Target, a Cyanovirin-N homolog: MSYADSSRNAVLTNGGRTLRAECRNADGNWVTSELDLDTCIGNPNGFLGWGMQNFSHSSEDIKLEEGGRKLTCRPKTVDGGFRERQGIDLNRIQNVNGRLVFQ

Starting nanobody, numbered sequentially along the chain: EVQLVESGGGLVQPGGSLRLSCAASGFTFSEAIMSWVRQAPGKGLEWVATIEQDGSKTDYVDSVKGRFTISRDNAKKSLYLQMNSLRAEDTAVYYCAANARDSGGSDYYNYYRGQGTLVTVSS

The two are predicted to dock like this:
């Protein structure tokens, strides 16, 4: 299950660190919501991982793909090089009554 | 379906050793970058170690260098963490993690994490 099932117009802002979308709330209204992905995604040595922090500080070319369901970028390794493009399915981000949350 | 199943956790005294194992299925193991991450009580997840696909390159967080050894056996689809000279601050749930392509032919590697195994280092 993903926020994308009940949200539209997903974009990345703030250089790719923030997910913004119009989320359908319990009343059926569309509410703009943002989530700072650096609070829930990290870069453990050149790949993307949930429950970690600050992925955007060491990643380049951050994109939303697959209709907002996948975040992709080129994350930096501990050696200082950039790994080939990695992706993470945004299935840990939910729309809870019009608000984007990490769960 | 990708599955990662950790084992080998337990209670150990400071200075002791444990060997963690992770059995993997649902992806081509030899093509995956494998990692250990841990979560100490009341803390966020911390990266511990990474091993490249063929085992030729390993990296460790500074706090475990010289004490922990990551290894893999691609024929057995298994990842290991040998933990020596354990300290109280190593107490955590340890998770096996993989950067792997799913069986659906994804263009990108995805992150998967197991359910974890508890390591308690205590007198």
């Amino acid at each position: 299950m993903s926020y994308a099932d009940s949200s539209r117009n997903a974009v990345l802002t703030n250089g790719g660190r923030t997910l913004r979308a119009e989320c359908r709330n319990a009343d059926g209204n569309w509410v703009t919501s943002e989530l700072d992905l650096d609070t829930c995604i990290g870069n453990p040595n050149g790949f993307l991982g949930w429950g970690m922090q600050n992925f955007s500080h060491s990643s380049e070319d951050i994109k939303l793909e697959e209709g907002g369901r996948k975040l992709t970028c080129r994350p930096k390794t501990v050696d200082g090089g950039f790994r080939e493009r990695q992706g993470i399915d945004l299935n840990r981000i939910q729309n809870v009554n019009g608000r984007l949350v990490f769960q | 379906e990708v599955q990662l199943v950790e084992s080998g956790g337990g209670l150990v005294q400071p200075g002791g050793s444990l060997r963690l194992s992770c059995a993997a299925s649902g992806f081509t193991f030899s093509e995956a970058i494998m990692s250990w991450v841990r979560q100490a009580p009341g803390k966020g997840l911390e990266w511990v170690a990474t091993i490249e696909q063929d085992g030729s390159k390993t990296d460790y967080v500074d706090s475990v260098k010289g004490r922990f050894t990551i290894s893999r056996d691609n024929a057995k689809k298994s990842l290991y963490l040998q933990m020596n000279s354990l300290r109280a601050e190593d107490t955590a749930v340890y998770y096996c993690a993989a950067n792997a392509r799913d069986s659906g032919g994804s263009d990108y590697y995805n992150y998967y994490r197991g359910q974890g195994t508890l390591v308690t280092v205590s007198s």

All structures and binding effects here are computed, and would need experiments to confirm them.

## Candidate 1

Problem: Relative to the starting design, is the Asn99→Tyr, Tyr108→Trp variant predicted to bind more tightly or more loosely?

Solution: Neither; modelled affinity is about the same. In CDR3, Tyr99 keeps asparagine's contact with target Phe47 and adds Pro44. Trp108 leaves target Glu65, Thr72 and Arg85 for Lys70 and Gly87, while binder Tyr109 loses its backbone hydrogen bond to Gly87. Gains and losses may cancel. The starting design remains the template, the best design so far.

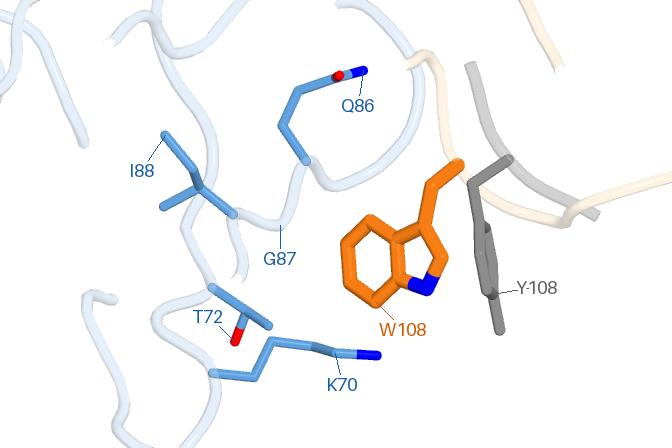
Tyr108→Trp near target Lys70 and Gly87, with the old binder overlaid on the new pose (old side chain gray, new orange, target residues blue). Each close-up shows one of several predicted models, with close polar atoms joined by dashes; the description keeps to bonds found in a majority of the models.

## Candidate 2

Problem: Any predicted binding penalty from Ile33→Trp?

Solution: None, and no bonus either. This CDR1 residue still touches target Arg83, and the larger ring also reaches Phe47, but the added contact brings no evident benefit. Ile33 stays.

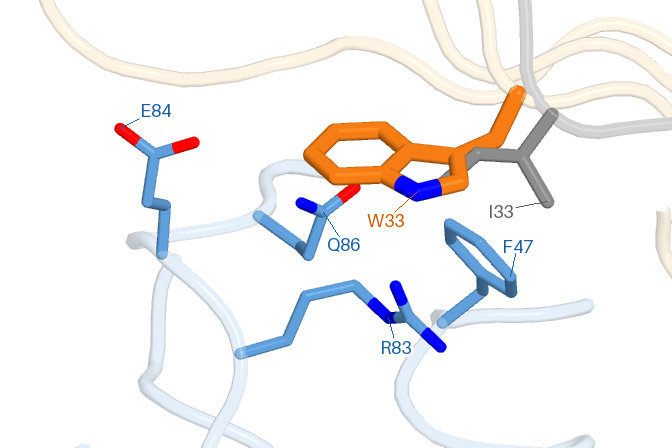
Ile33→Trp beside target Phe47 and Arg83.

## Candidate 3

Problem: Do Asn99→Tyr and Tyr111→Phe bring about stronger computed binding than the template's?

Solution: Yes, far stronger. Tyr99 again spans target Pro44 and Phe47. Further along CDR3, Phe111 keeps tyrosine's contact with target Gly49 but loses Phe47, Leu48 and Ile88. Binder Tyr109 trades target Gln86 and Gly87 for Phe47, and binder Arg113 no longer sits near target Arg92, possibly easing repulsion. This candidate alone cannot apportion the credit. Both mutations enter the template.

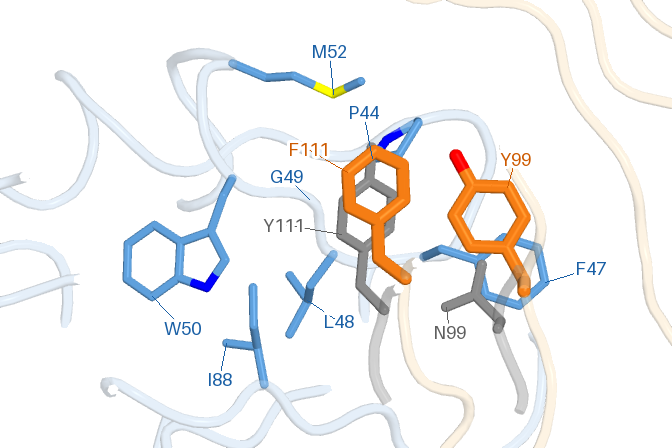
Asn99→Tyr and Tyr111→Phe among target Pro44, Phe47, Gly49 and Trp50.

## Candidate 4

Problem: Would Tyr108→Trp alone strengthen the binder's modelled grip?

Solution: No, predicted binding stays roughly where it was. Tryptophan gives up the hydrogen bond to target Glu65 and contact with Arg85, but still lies against Lys70, Thr72, Gln86 and Gly87. Covering this strand surface may matter more than the hydrogen bond. The template keeps Tyr108.

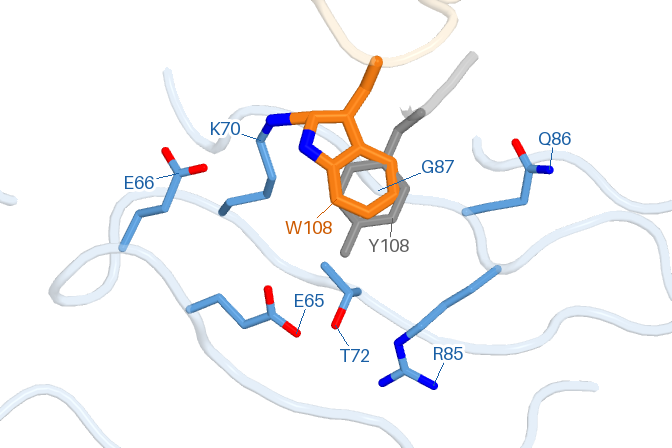
Tyr108→Trp near target Glu65, Lys70, Thr72 and Arg85.

## Candidate 5

Problem: Would swapping the template for the Phe111→Tyr variant improve predicted binding?

Solution: No, it is a large setback. Tyrosine touches target Trp50 as well as Gly49, but binder Tyr99 loses target Pro44, and binder Arg113 again approaches target Arg92. This reversal shows that Phe111 matters when Tyr99 is present. The added hydroxyl may be awkward to bury against the target loop, shifting the binder. Phe111 stays.

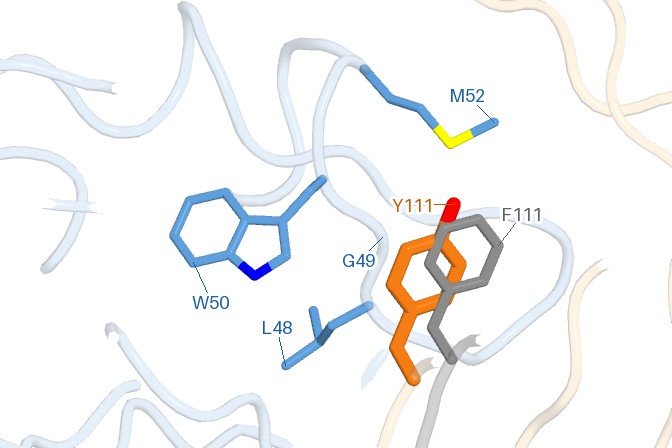
Phe111→Tyr beside target Leu48, Gly49, Trp50 and Met52.

## Candidate 6

Problem: Relative to the template, is the Tyr99→Glu variant expected to be a tighter or a looser binder?

Solution: Far looser. Tyrosine rests against target Pro44 and Phe47, whereas the glutamate variant cannot be placed reliably on the target. A charged carboxylate probably suits these nonpolar rings poorly, since it must shed water to meet them. Tyr99 is retained.

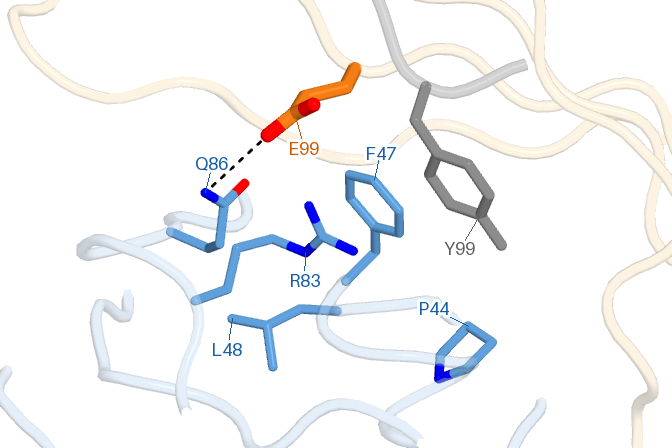
Tyr99→Glu with target Pro44, Phe47 and Arg83.

## Candidate 7

Problem: Any computed binding penalty from Glu52→His?

Solution: Yes, a heavy one. Glu52, in CDR2, forms a salt bridge with target Arg83. Histidine is mostly uncharged at neutral pH, so losing that attraction is a likely cause, though the new complex is too uncertain to assign contacts. Glu52 stays.

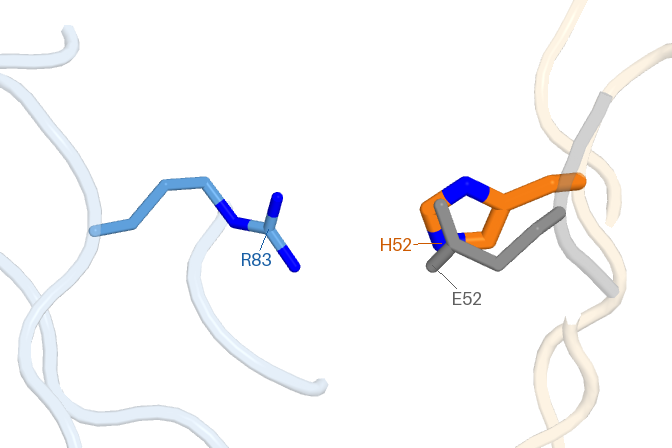
Glu52→His beside target Arg83.

## Candidate 8

Problem: Does Tyr108→Asn bring about stronger predicted binding than the template's?

Solution: No, it weakens sharply, and no dependable binding arrangement emerges. Tyrosine covers target Lys70, Thr72 and Arg85 through Gly87. Since tryptophan is tolerated here, asparagine probably lacks the broad face needed to lie across them. The template is unchanged.

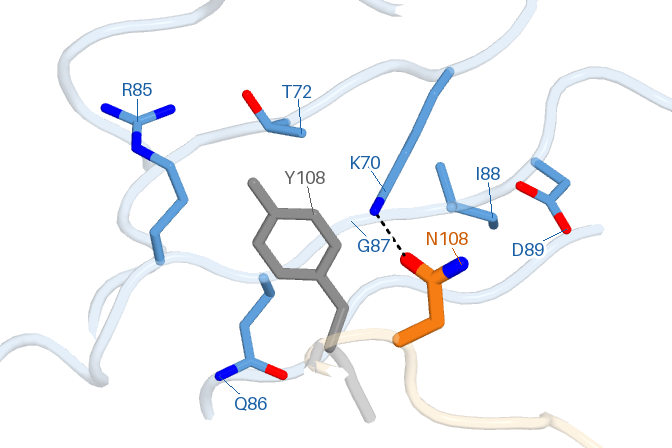
Tyr108→Asn near target Lys70, Thr72, Arg85 and Gly87.

## Candidate 9

Problem: Would Glu52→His with Tyr99→Gln strengthen the modelled grip on the target?

Solution: No, the pair greatly weakens it. The mutations remove the charge that pairs with target Arg83 and the ring that meets Pro44 and Phe47, and the binder's placement becomes uncertain. His52 is already damaging alone, so the effect of Gln99 is unknown. Neither is kept.

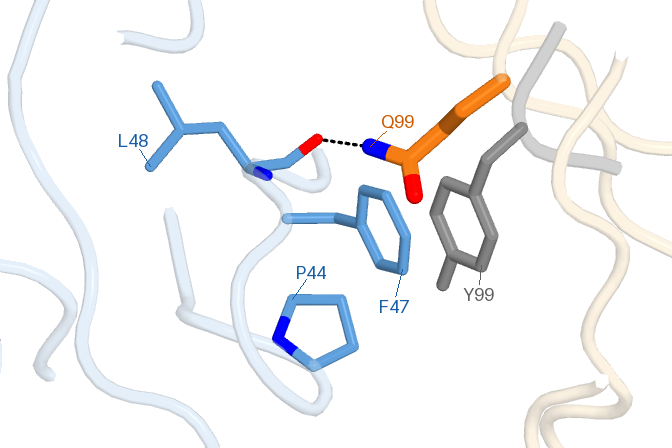
Tyr99→Gln near target Pro44, Phe47 and Leu48.

## Candidate 10

Problem: Would replacing the template with the Ile33→Val variant improve computed binding?

Solution: Yes, a large improvement. Valine is one carbon smaller and touches target Phe47, just as isoleucine does in the template. The contacts do not explain the gain, and a simple size rule is doubtful because tryptophan is tolerated in the starting design. Val33 is carried forward.

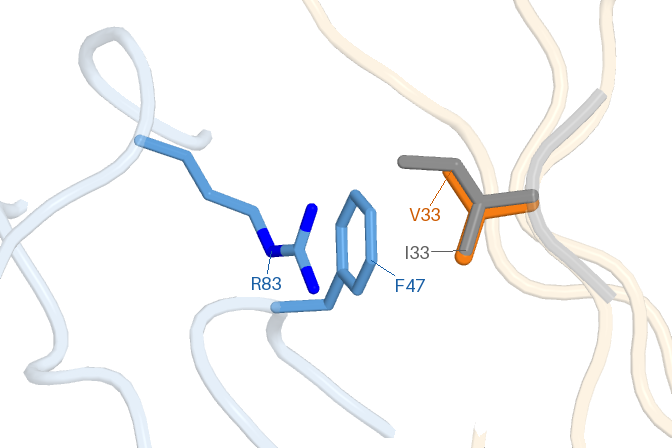
Ile33→Val beside target Phe47 and Arg83.

## Candidate 11

Problem: Is the Glu52→Asp variant predicted to bind more tightly or more loosely than the template?

Solution: Much more loosely. The salt bridge to target Arg83 disappears, and aspartate finds no lasting partner. Binder Tyr108 also shifts from target Thr72 and Arg85 toward Ile88. Aspartate keeps the charge but is shorter, so together with the histidine result, this suggests a need for both charge and reach. Glu52 remains.

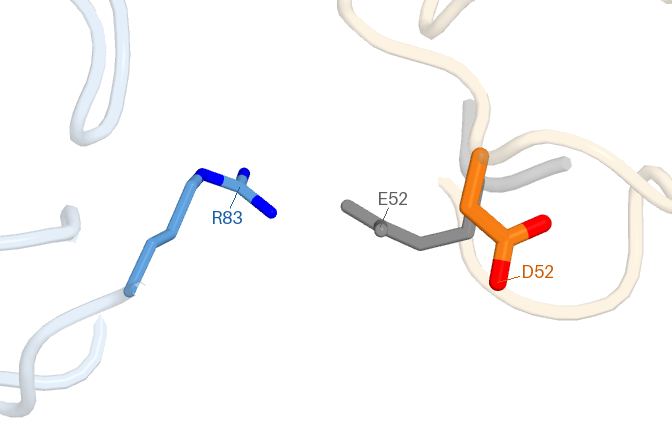
Glu52→Asp with target Arg83.

## Candidate 12

Problem: Any modelled binding penalty from Tyr109→Asn?

Solution: None; it is a bonus. This CDR3 position exchanges contacts with target Phe47 and Glu84 for a hydrogen bond to Gln86. Binder Ser106 gains a hydrogen bond to target Lys70, although binder Arg101 loses its salt bridge to target Glu84. A small amide may fit this polar stretch better than a ring. Asn109 joins the template.

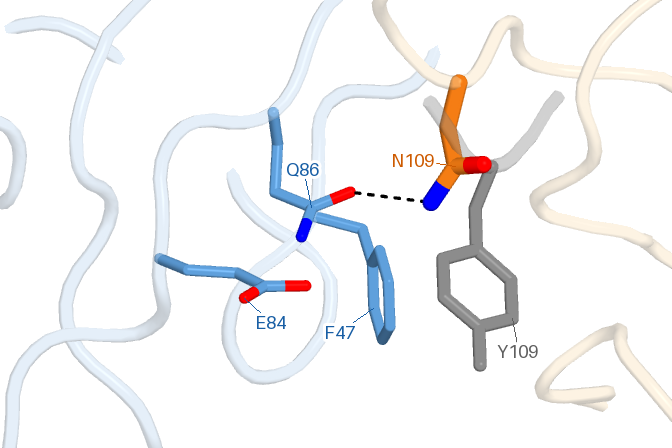
Tyr109→Asn among target Phe47, Glu84 and Gln86.

## Candidate 13

Problem: Do Ser106→Tyr and Asp107→Arg produce stronger predicted binding than the template's?

Solution: No, binding is expected to weaken. Tyr106 loses serine's hydrogen bonds to target Glu66 and Lys70 without replacing them. Where Asp107 only grazes target Glu66, Arg107 forms a salt bridge with target Glu65 but also meets the positive Arg85. The bridge from binder Glu52 to target Arg83 is lost too, which may contribute. Neither mutation can be singled out, and neither is kept.

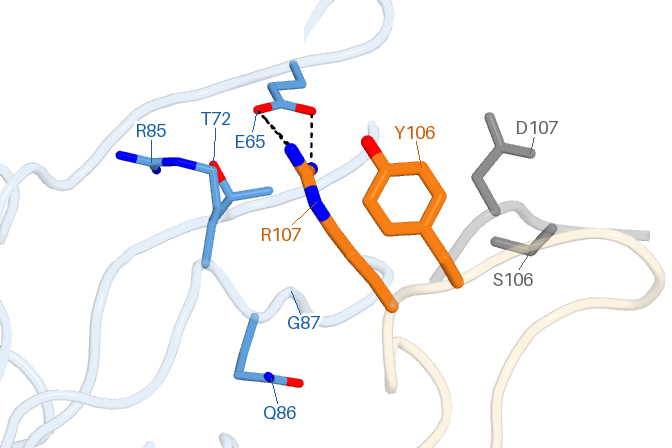
Ser106→Tyr and Asp107→Arg near target Glu65 and Arg85, with the old binder overlaid on the new pose.

## Candidate 14

Problem: Would Val33→Leu with Asn109→Lys strengthen the binder's computed hold?

Solution: No, the pair weakens it severely. Val33 touches target Phe47 and Asn109 hydrogen-bonds to target Gln86, but the variant yields no trustworthy complex for comparison. Either longer side chain might fit poorly, and their effects cannot be separated. The template stands.

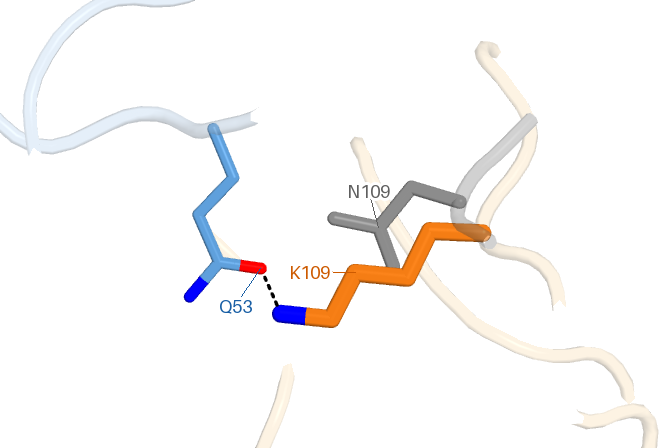
Asn109→Lys near target Gln53, with the old binder overlaid on the new pose.

## Candidate 15

Problem: Would swapping the template for the Ser106→Trp variant improve predicted binding?

Solution: No, it is a lateral change. Tryptophan leans against target Glu66 instead of hydrogen-bonding to Glu66 and Lys70. Binder Asp107 picks up a salt bridge with that lysine, which may compensate. Serine's hydrogen bonds therefore seem replaceable, though Ser106 stays.

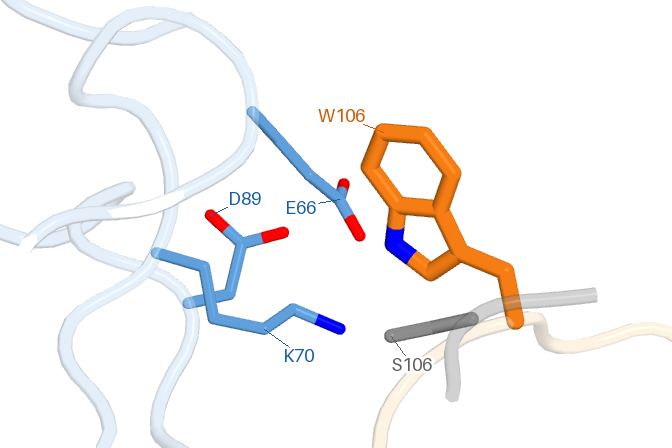
Ser106→Trp beside target Glu66, Lys70 and Asp89.

## Candidate 16

Problem: With Val33 and Asn109 now in the template, is the Tyr99→Glu variant modelled as tighter or looser?

Solution: Far looser, as before. Without the ring against target Pro44 and Phe47, the binder again has no well-defined placement. The intervening mutations do not appear to make a carboxylate acceptable here, and Tyr99 remains.

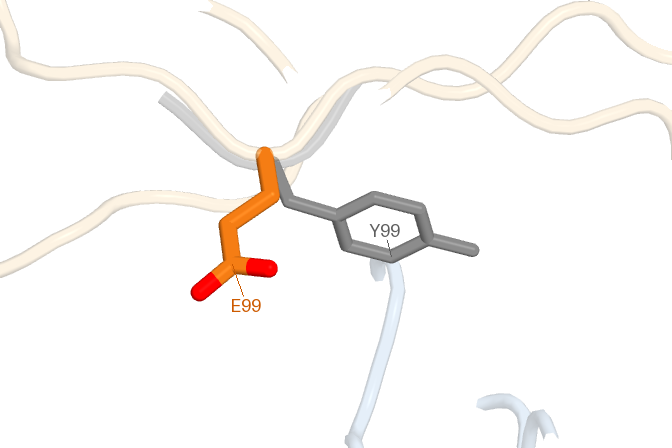
Tyr99→Glu, with the old binder overlaid on the new pose and no target residue near enough to draw.

## Candidate 17

Problem: Any predicted binding penalty from Asn110→Gln?

Solution: Yes, a slight one. Asn110, in CDR3, hydrogen-bonds to the backbone and side chain of target Asp89. Glutamine keeps the backbone bond but loses the side-chain one, perhaps because its extra length misplaces the amide. In the framework, Val37 loses contact with target Met52, and Leu45 its backbone hydrogen bond to target Gly51. Asn110 is kept.

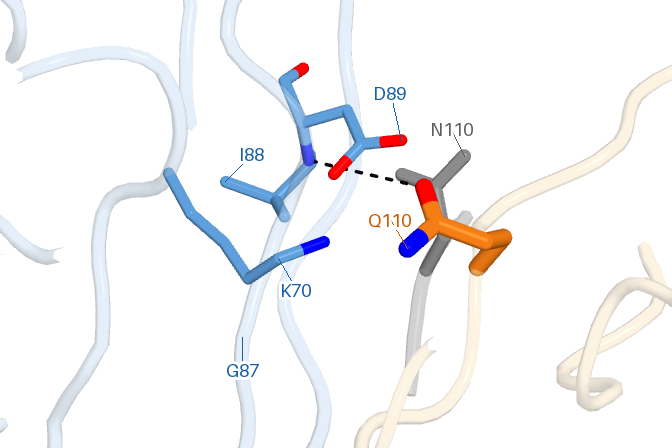
Asn110→Gln near target Lys70, Ile88 and Asp89.

## What the target wants

The best design carries Ile33→Val, Asn99→Tyr, Tyr109→Asn and Tyr111→Phe. It is predicted to bind far better than the starting nanobody, with a confidently modelled interface.

Final sequence: EVQLVESGGGLVQPGGSLRLSCAASGFTFSEAVMSWVRQAPGKGLEWVATIEQDGSKTDYVDSVKGRFTISRDNAKKSLYLQMNSLRAEDTAVYYCAAYARDSGGSDYNNFYRGQGTLVTVSS

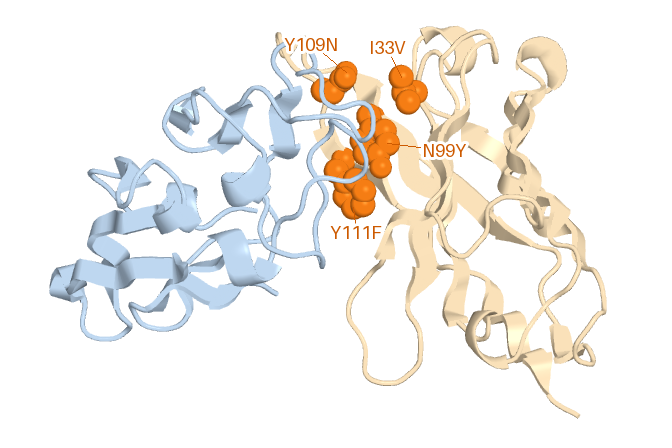
The final complex, with the target pale blue, the binder pale orange and the mutated side chains as orange spheres.

The predictions favor nonpolar contact along the target loop from Pro44 to Met52. The binder supplies Tyr99 against target Pro44 and Phe47, Val33 against Phe47, and Phe111 against Leu48, Gly49, Trp50 and nearby Ile88. Its framework residues Val37, Leu45 and Trp47 extend that surface, though no candidate tests them.

Around this patch, the predictions favor glutamate at binder position 52 to reach target Arg83, an aromatic ring at 108 across the target's strands, and asparagines at 109 and 110 to hydrogen-bond with target Gln86 and Asp89. Binder Lys57 adds an untested salt bridge to target Asp79, and binder position 106 accepts serine or tryptophan.

The predictions argue strongly against glutamate at 99, histidine or aspartate at 52, asparagine at 108, and tyrosine at 111 alongside Tyr99, and mildly against glutamine at 110. Conservative mutations deserve particular care here, since a single carbon or hydroxyl can shift computed binding more than a new tryptophan does.